The target is a PAS domain-containing protein from an unclassified Rhodospirillales bacterium, possibly just one domain of it: MPMLDYWNRIRGDAFAPRWEDFNIIDLPAHIRGGMVVLDYDRAKKDFRVRFWGVDLWDMFGADLTGKWISIVKDTGMMDRFRKHGVKMLETKQVQKVLHRGETSTGETETYPVLRLPISDDGVNVTKIITVRNAKQLGRRW

The starting binder is a nanobody: QVQLVESGGGLVQAGGSLRLSCAASGFTSRIYLMAWYRQAPGKEREWVAAIIIFDGDTKYADSVKGRFTISRDNAKNTVYLQMNSLKPEDTAVYYCYVLAKRDYWGQGTQVTVSA

A model of the two together, with the target as the first chain:
């Protein structure tokens, strides 16, 4: 997994890399296209979209950059971001899961999702990166 | 018609300063970040500095930290690279880069630092 290999390389021995060391422009376009970066705000106990991959614009129908996930209409995707995000804050562990979900055409698909922590202070998860193949999700296989 | 217009390159003595600018126009979608890369003769192109448009967060390569500053004009889609305390090893073609729906590259501007 190129994304996991990159993430492991930049973190070294730390449980997660710093945002300062993570450069989204170093990633292949097909990875960036399906990528979401969430900032965690401890005061609000909520996540804000820092980066919303361009392939997800077609799938979701919008660019959610800058939006708080709590204010986006309740959907399966936002519920998964919240649920898995809270779990990541607690466990600080990489999540590699097969998710079963509905595509933009209403078909049900099983697809891999990779979630990776970022820690700006070396102690707390401060951002979460989610990677999926958005073109596969926006298009029936 | 996306256009990236770079300017500000030139010849300068070591210890001097230059300010590069890149005016971006023709974008119909969100710009996520703007950045500068450089390429010296016979070397690979390397990342120098970036600014994330969403919140103005800046990132720098170790070789330029403390000497170079990236900034953005909020009223225009223009990014600047202020280069201070220039060294001969900073000699390169400097490229503007924009990440939006696609990767966009400028034509490059030559910076030459004489000893």
């Amino acid at each position: 997994m190129p994304m996991l290999d990159y993430w492991n390389r930049i973190r070294g021995d730390a449980f997660a890399p710093r945002w300062e060391d993570f450069n989204i422009i170093d990633l292949p376009a097909h990875i960036r296209g399906g990528m979401v970066v969430l900032d965690y705000d401890r005061a609000k106990k909520d996540f804000r979209v820092r980066f919303w991959g361009v392939d997800l614009w077609d799938m979701f129908g919008a660019d959610l950059t800058g939006k708080w996930i709590s204010i986006v209409k309740d959907t399966g995707m936002m519920d998964r971001f919240r649920k898995h995000g809270v779990k990541m804050l607690e466990t600080k562990q990489v999540q590699k899961v097969l998710h079963r979900g509905e595509t933009s055409t209403g078909e049900t698909e099983t697809y891999p999702v990779l979630r990776l922590p970022i820690s700006d202070d070396g102690v707390n998860v401060t951002k979460i990166i989610t990677v999926r193949n958005a073109k596969q999700l926006g298009r029936r296989w | 018609q996306v256009q990236l217009v770079e300017s500000g390159g030139g010849l300068v003595q070591a210890g001097g300063s230059l300010r590069l600018s890149c005016a971006a126009s023709g974008f119909t979608s969100r710009i996520y970040l703007m950045a500068w890369y450089r390429q010296a003769p016979g070397k690979e192109r390397e990342w120098v500095a970036a600014i994330i448009i969403f919140d103005g967060d800046t990132k720098y390569a170790d070789s330029v930290k403390g000497r170079f500053t990236i900034s953005r004009d909020n009223a225009k889609n223009t990014v600047y690279l202020q280069m201070n305390s220039l060294k001969p090893e900073d000699t390169a073609v400097y490229y503007c880069y924009v990440l939006a729906k696609r990767d966009y590259w400028g034509q490059g501007t030559q910076v030459t630092v004489s000893a």

The site on the target spans helical residues (W19, E20, I24 to D26, R32, V54, W57, D58), a strand from R48 to W52, and loop residues including F22, N23, D63 and T65. It mixes hydrophobic side chains with charges of both signs. Numbering is sequential along each chain and follows no antibody scheme. All structures and binding outcomes here are computed, not measured.

## Variant 1: Y32→F and Y97→R

The nanobody's Y32, in CDR1, rests against target F51, V54 and W57 and hydrogen-bonds to W57 and the W52 backbone. Its Y97, in CDR3, lies on target I25. With both substituted, predicted binding is essentially unchanged, and the starting design stays.

F32, lacking the hydroxyl, retains only the F51 contact. R97 still lies on I25, bonds to its backbone and forms a salt bridge with target D26, but sits near the positive target R32. Gains and losses may cancel.

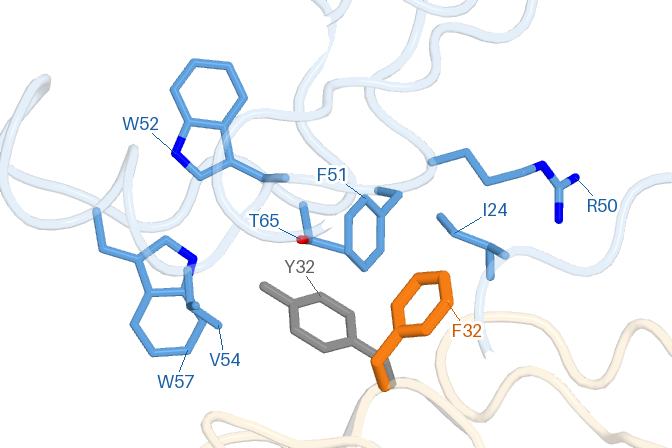
Y32→F, with the old side chain in gray, the new one in orange, and target residues including F51, W52 and W57 in blue. Throughout, dashed lines are the polar contacts of just the one model drawn; the discussion ignores those that don't recur across predictions.

## Variant 2: Y32→F and F54→D

Y32→F now comes with a substitution in CDR2, where the nanobody's F54 lies over target T65 and G66. Computed binding stays about level, and neither is kept.

F32 contacts target I24 and F51 without the tyrosine's hydrogen bonds, and D54 only grazes target R48. The contacts do not explain why these losses cost so little.

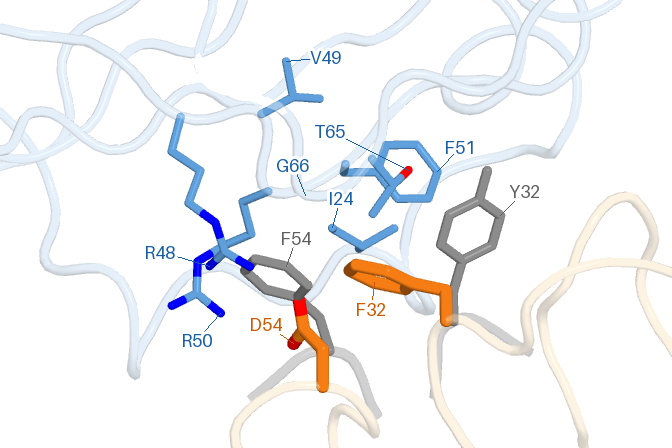
Y32→F and F54→D, with target I24, R48, F51, T65 and G66.

## Variant 3: K59→Q

K59, in the nanobody's CDR2, donates hydrogen bonds to the backbone of target W19 and F22. With glutamine there, the modelled interaction gets weaker, and the lysine stays.

The variant has no reliable pose to inspect. Plausibly, a shorter, neutral side chain engages those backbone carbonyls less well than lysine's charged tip.

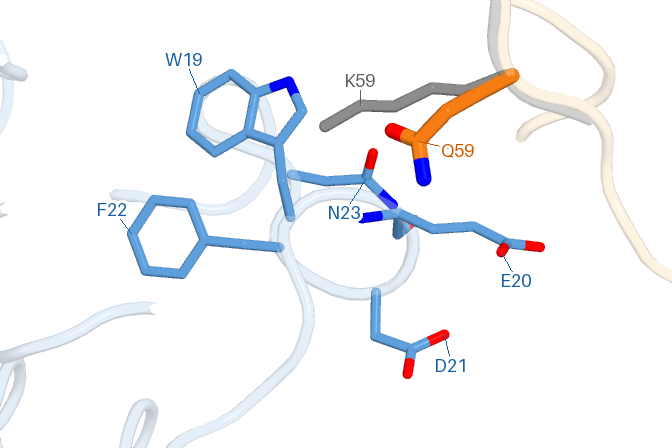
K59→Q, with the variant laid onto the earlier design's pose beside target W19, E20 and F22.

## Variant 4: K101→P

The nanobody's K101, in CDR3, leans on target V54. Proline here is expected to reduce affinity and is not kept.

Again the placement of the binder is uncertain. Proline removes both reach and charge, and its ring restricts the backbone, so it may also distort the loop.

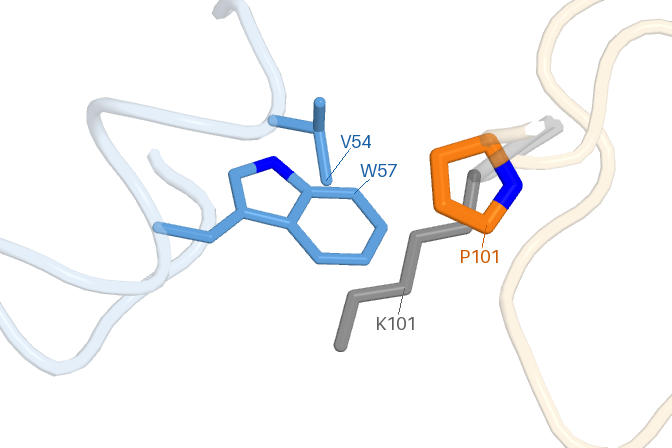
K101→P, with target V54 and W57.

## Variant 5: F54→L

The binder's F54, over target T65 and G66, becomes leucine. Predicted binding is stronger, making this the best design so far.

L54 keeps T65 and now lies against target R50, while the binder's R30 gains a hydrogen bond to the T65 backbone. A smaller, more flexible hydrophobe probably fits better between the target's strand and loop.

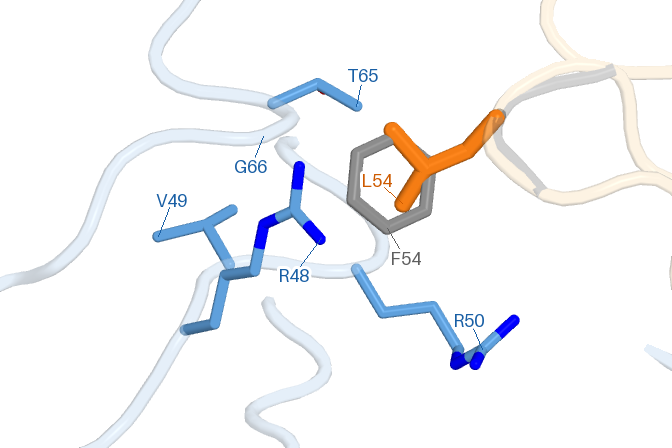
F54→L, with target R50, T65 and G66.

## Variant 6: K101→M

In the design carrying L54, the binder's K101 touches target V54 and W57. On substituting methionine, computed binding goes down, so K101 remains.

M101 holds W57 but loses V54. Methionine is about as long as lysine, which suggests that a hydrophobic chain is not enough and the positive tip matters.

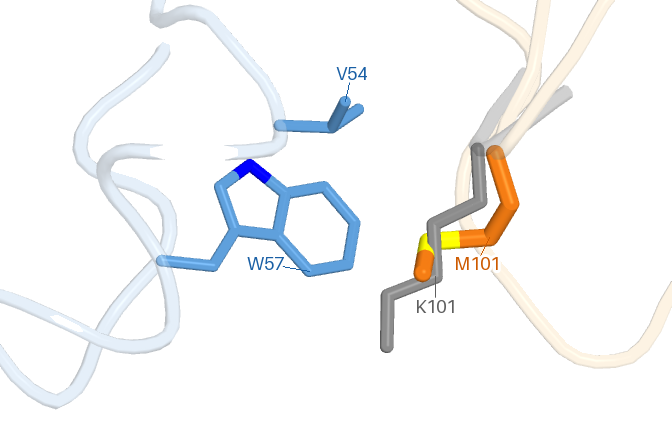
K101→M, with target V54 and W57.

## Variant 7: R30→Q and I52→M

The binder's R30, in CDR1, makes a salt bridge with target D63, contacts T65 and bonds to its backbone. Its I52, in CDR2, touches target W19. Substituting both leaves predicted binding about the same, and the pair is dropped.

Q30 keeps only the packing on T65, and M52 brushes target I24 and R50. The D63 salt bridge may be dispensable, although methionine could be masking its loss.

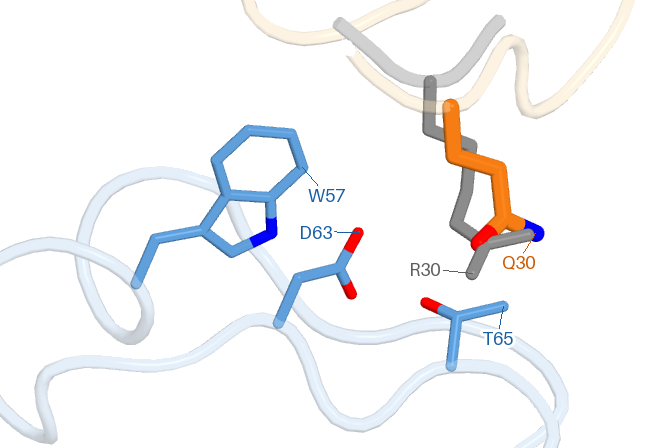
R30→Q, with target W57, D63 and T65.

## Variant 8: L99→I

L99, in the binder's CDR3, sits against target R32. With its isomer isoleucine, the modelled interaction gets weaker, and leucine is retained.

I99 still meets R32, but the binder's R30 loses its bond to the target T65 backbone. Branching closer to the main chain may shift how the nanobody sits, though the local contacts offer no clear explanation.

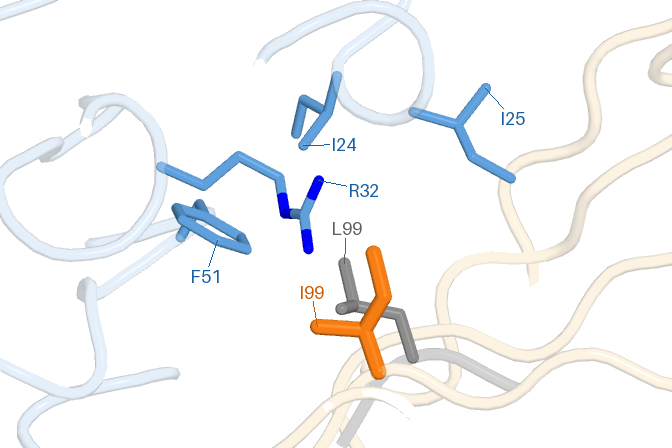
L99→I, with target I24, I25, R32 and F51.

## Variant 9: Y32→D

In the best design so far, the binder's Y32 nestles among target F51, W57 and T65, hydrogen-bonding to W57, D63 and the W52 backbone. With aspartate, predicted binding is much weaker, and the substitution is discarded.

No dependable pose emerges. Since the variants with phenylalanine held level, the likely problem is losing the ring and putting a negative charge among aromatic residues, near target D63.

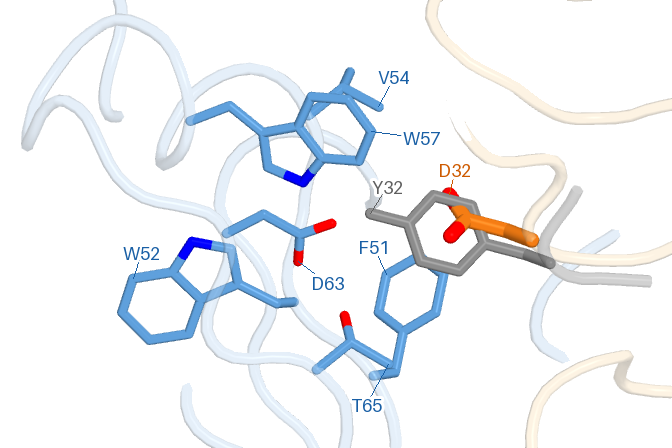
Y32→D, with target F51, W52, W57, D63 and T65.

## Variant 10: L33→F

The neighbouring binder residue, L33, rests on target I25. Enlarging it to phenylalanine is expected to reduce affinity, so L33 stays.

F33 contacts target I24 instead. The binder's Y97 gains a hydrogen bond to target R32, but its K101 loses target V54. The ring may be too bulky to preserve the original fit.

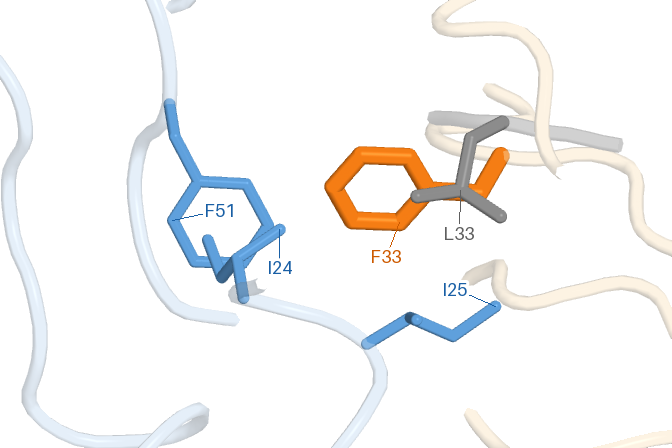
L33→F, with target I24, I25 and F51.

## Variant 11: K101→R

The binder's K101, against target V54 and W57, becomes arginine. Computed binding goes up, and R101 joins L54 in the best design so far.

Arginine preserves that packing and adds a salt bridge with target D58. Its longer reach and broad charged group apparently serve both the hydrophobic surface and the acid beside it, which neither methionine nor proline could do.

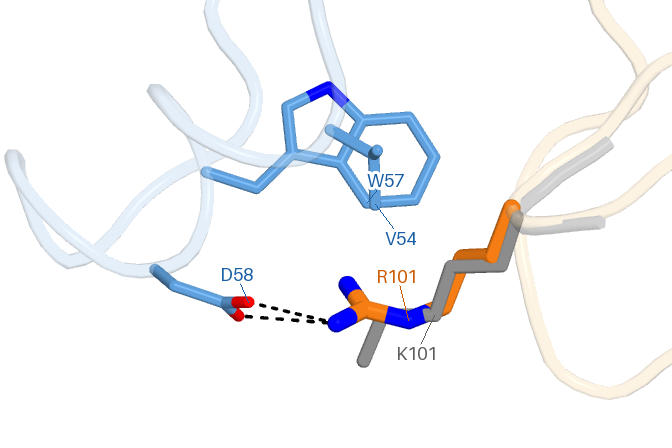
K101→R, with target V54, W57 and D58.

## Variant 12: I52→D

The binder's I52 now makes only glancing contact with target R50. With aspartate in its place, predicted binding is reduced, and the variant is set aside.

Yet D52 forms a salt bridge with R50, and the binder's K59 gains contact with target E20, so the contacts do not account for the result. Stripping water from the carboxylate, or crowding it near the binder's D55 and D57, might outweigh the bridge in this setting.

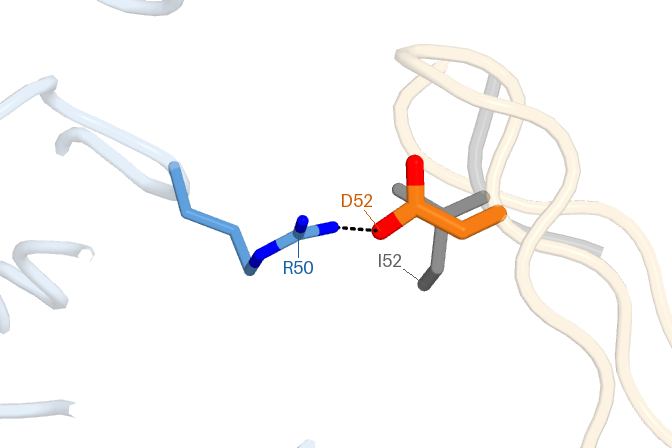
I52→D, with target R50.

## Variant 13: Y97→V

The binder's Y97, lying on target I25, is shortened to valine. The modelled interaction gets stronger, and this becomes the best design so far.

V97 still covers I25. Elsewhere, the binder's framework Y37 gains a hydrogen bond to target D26, its R30 settles against target D63, and its K59 against target E20. Removing the ring probably lets the surfaces sit closer.

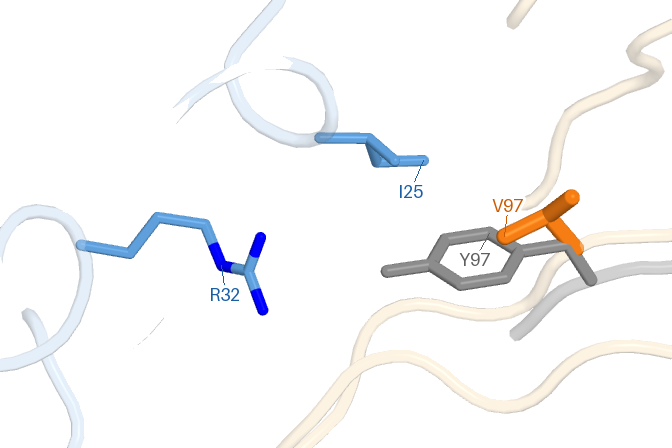
Y97→V, with target I25 and R32.

## Variant 14: R102→N

R102, in the binder's CDR3, only skims target R32. Asparagine makes no real difference to predicted binding and is not carried forward.

N102 has no persistent contact with the target, and the binder's R30 loses its packing against target D63. Position 102 seems peripheral, as removing a positive charge near R32 brings no evident benefit.

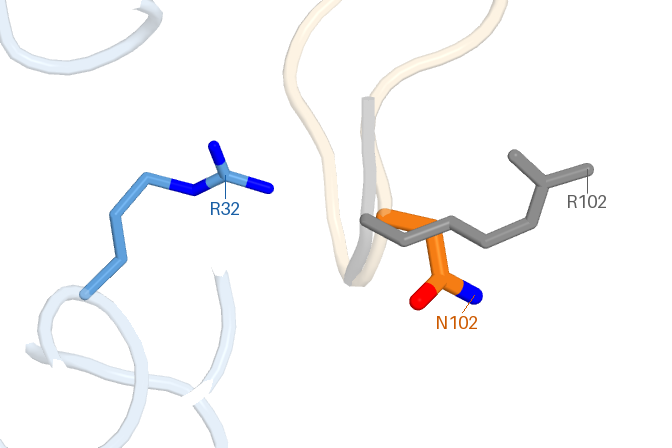
R102→N, with target R32.

## Variant 15: I52→D and D57→S

The binder's I52, at the edge of target R50, again becomes aspartate, while its CDR2 neighbour D57, hydrogen-bonded to target W19, becomes serine. Computed binding holds roughly steady, and neither is adopted.

D52 pairs with R50, S57 gives up the W19 bond and just grazes R50, and the binder's L54 leaves target T65. Removing a nearby acid may make D52 easier to accommodate, but V97 has also arrived since D52 was tried alone.

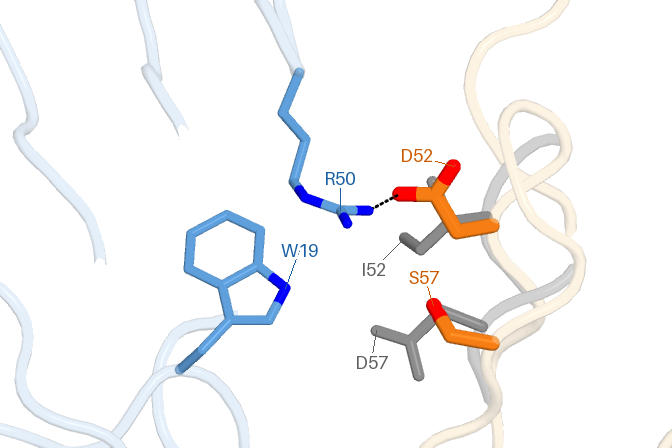
D57→S and I52→D, with target W19 and R50.

## Variant 16: D55→K

D55, in the binder's CDR2, forms a salt bridge with target R50. Reversing its charge is expected to reduce affinity sharply, and the aspartate stays.

K55 lies against R50, with its positive charge close to that arginine and to target R48. The binder's D57 picks up a salt bridge with R50, evidently without making up the loss. Repulsion in place of attraction is the likely cause.

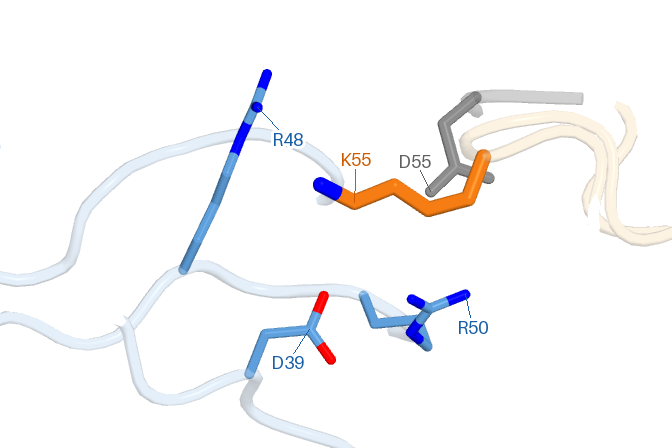
D55→K, with target D39, R48 and R50.

## Variant 17: L99→S

By now the binder's L99 fits among target I24, I25 and R32. With serine, the modelled interaction gets far weaker, so leucine remains.

S99 scarcely reaches R32 and loses the isoleucines. The binder's Y32 gains target V54, but its S29 slips off target W57. A small polar residue presumably leaves a hydrophobic gap, and the isoleucine result suggests that shape matters too.

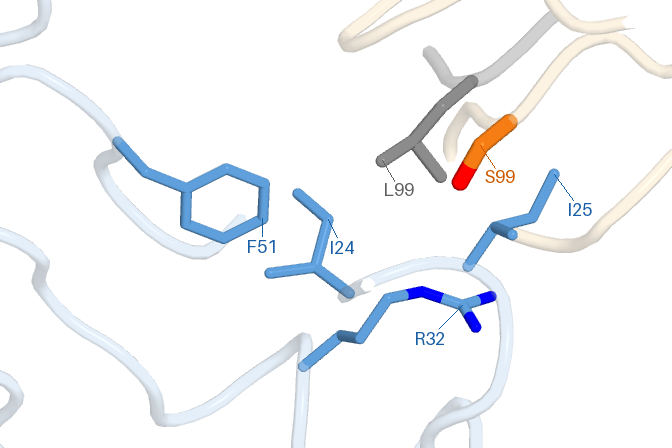
L99→S, with target I24, I25, R32 and F51.

## Variant 18: I52→D and I53→T

The binder's I52, still marginal to target R50, becomes aspartate, and the adjacent I53, which has no stable target contact, becomes threonine. Predicted binding is improved, and both are kept.

D52 bridges to R50, while T53 stays clear of the target. The binder's L54 trades target T65 for R48, its D55 adds a salt bridge with R48, and its D57 releases target W19. CDR2 appears to shift toward the arginines. Threonine may enable that, but it was never tried alone and D52 was unfavorable alone in an earlier background, so neither can take sole credit.

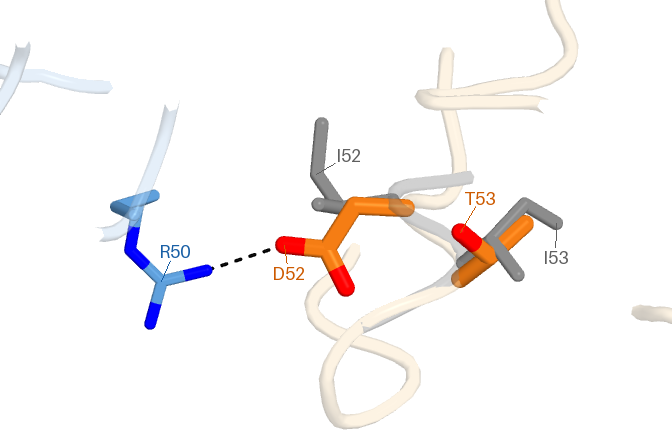
I52→D and I53→T, with target R50.

## The final design

The best design overall carries I52→D, I53→T, F54→L, Y97→V and K101→R: QVQLVESGGGLVQAGGSLRLSCAASGFTSRIYLMAWYRQAPGKEREWVAAIDTLDGDTKYADSVKGRFTISRDNAKNTVYLQMNSLKPEDTAVYYCVVLARRDYWGQGTQVTVSA

Its predicted binding is much stronger than that of the starting nanobody, and its interface is modelled with confidence.

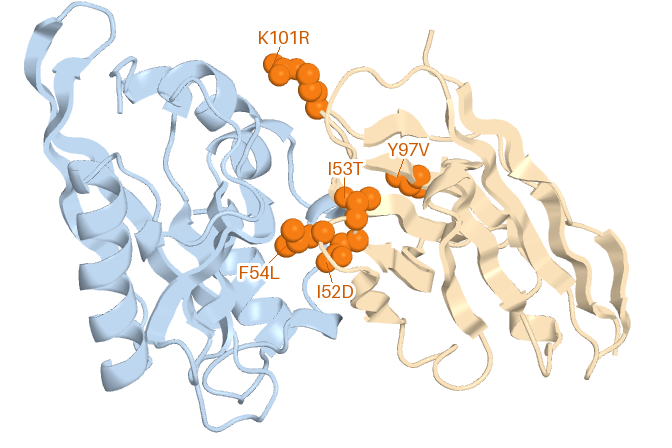
The whole final complex, with the target in pale blue, the binder in pale orange, and side chains that differ from the start as orange spheres.

## What this target wants

Around target I24 and I25, the predictions favor well-fitted aliphatic side chains: leucine at binder positions 33 and 99, and valine at 97. Phenylalanine at 33 and isoleucine or serine at 99 are best avoided. Against target F51, they favor an aromatic ring at binder position 32, with aspartate strongly disfavored.

Facing target R48 and R50, they favor an acidic CDR2, with D55 beside the hydrophobic L54 and no lysine at 55. The binder's D52 is favored only as tried with T53, a reminder that a new salt bridge does not guarantee a predicted gain.

Long, positive side chains are favored at two other binder positions: lysine at 59, for the backbone of target W19 and F22, and arginine at 101, for target V54 and D58. Glutamine at 59 and methionine or proline at 101 fare worse. Binder positions 30 and 102 look more tolerant, while the salt bridges from binder K65 to target E20 and from binder D103 to target R32 appear in both the starting and final models but remain untested.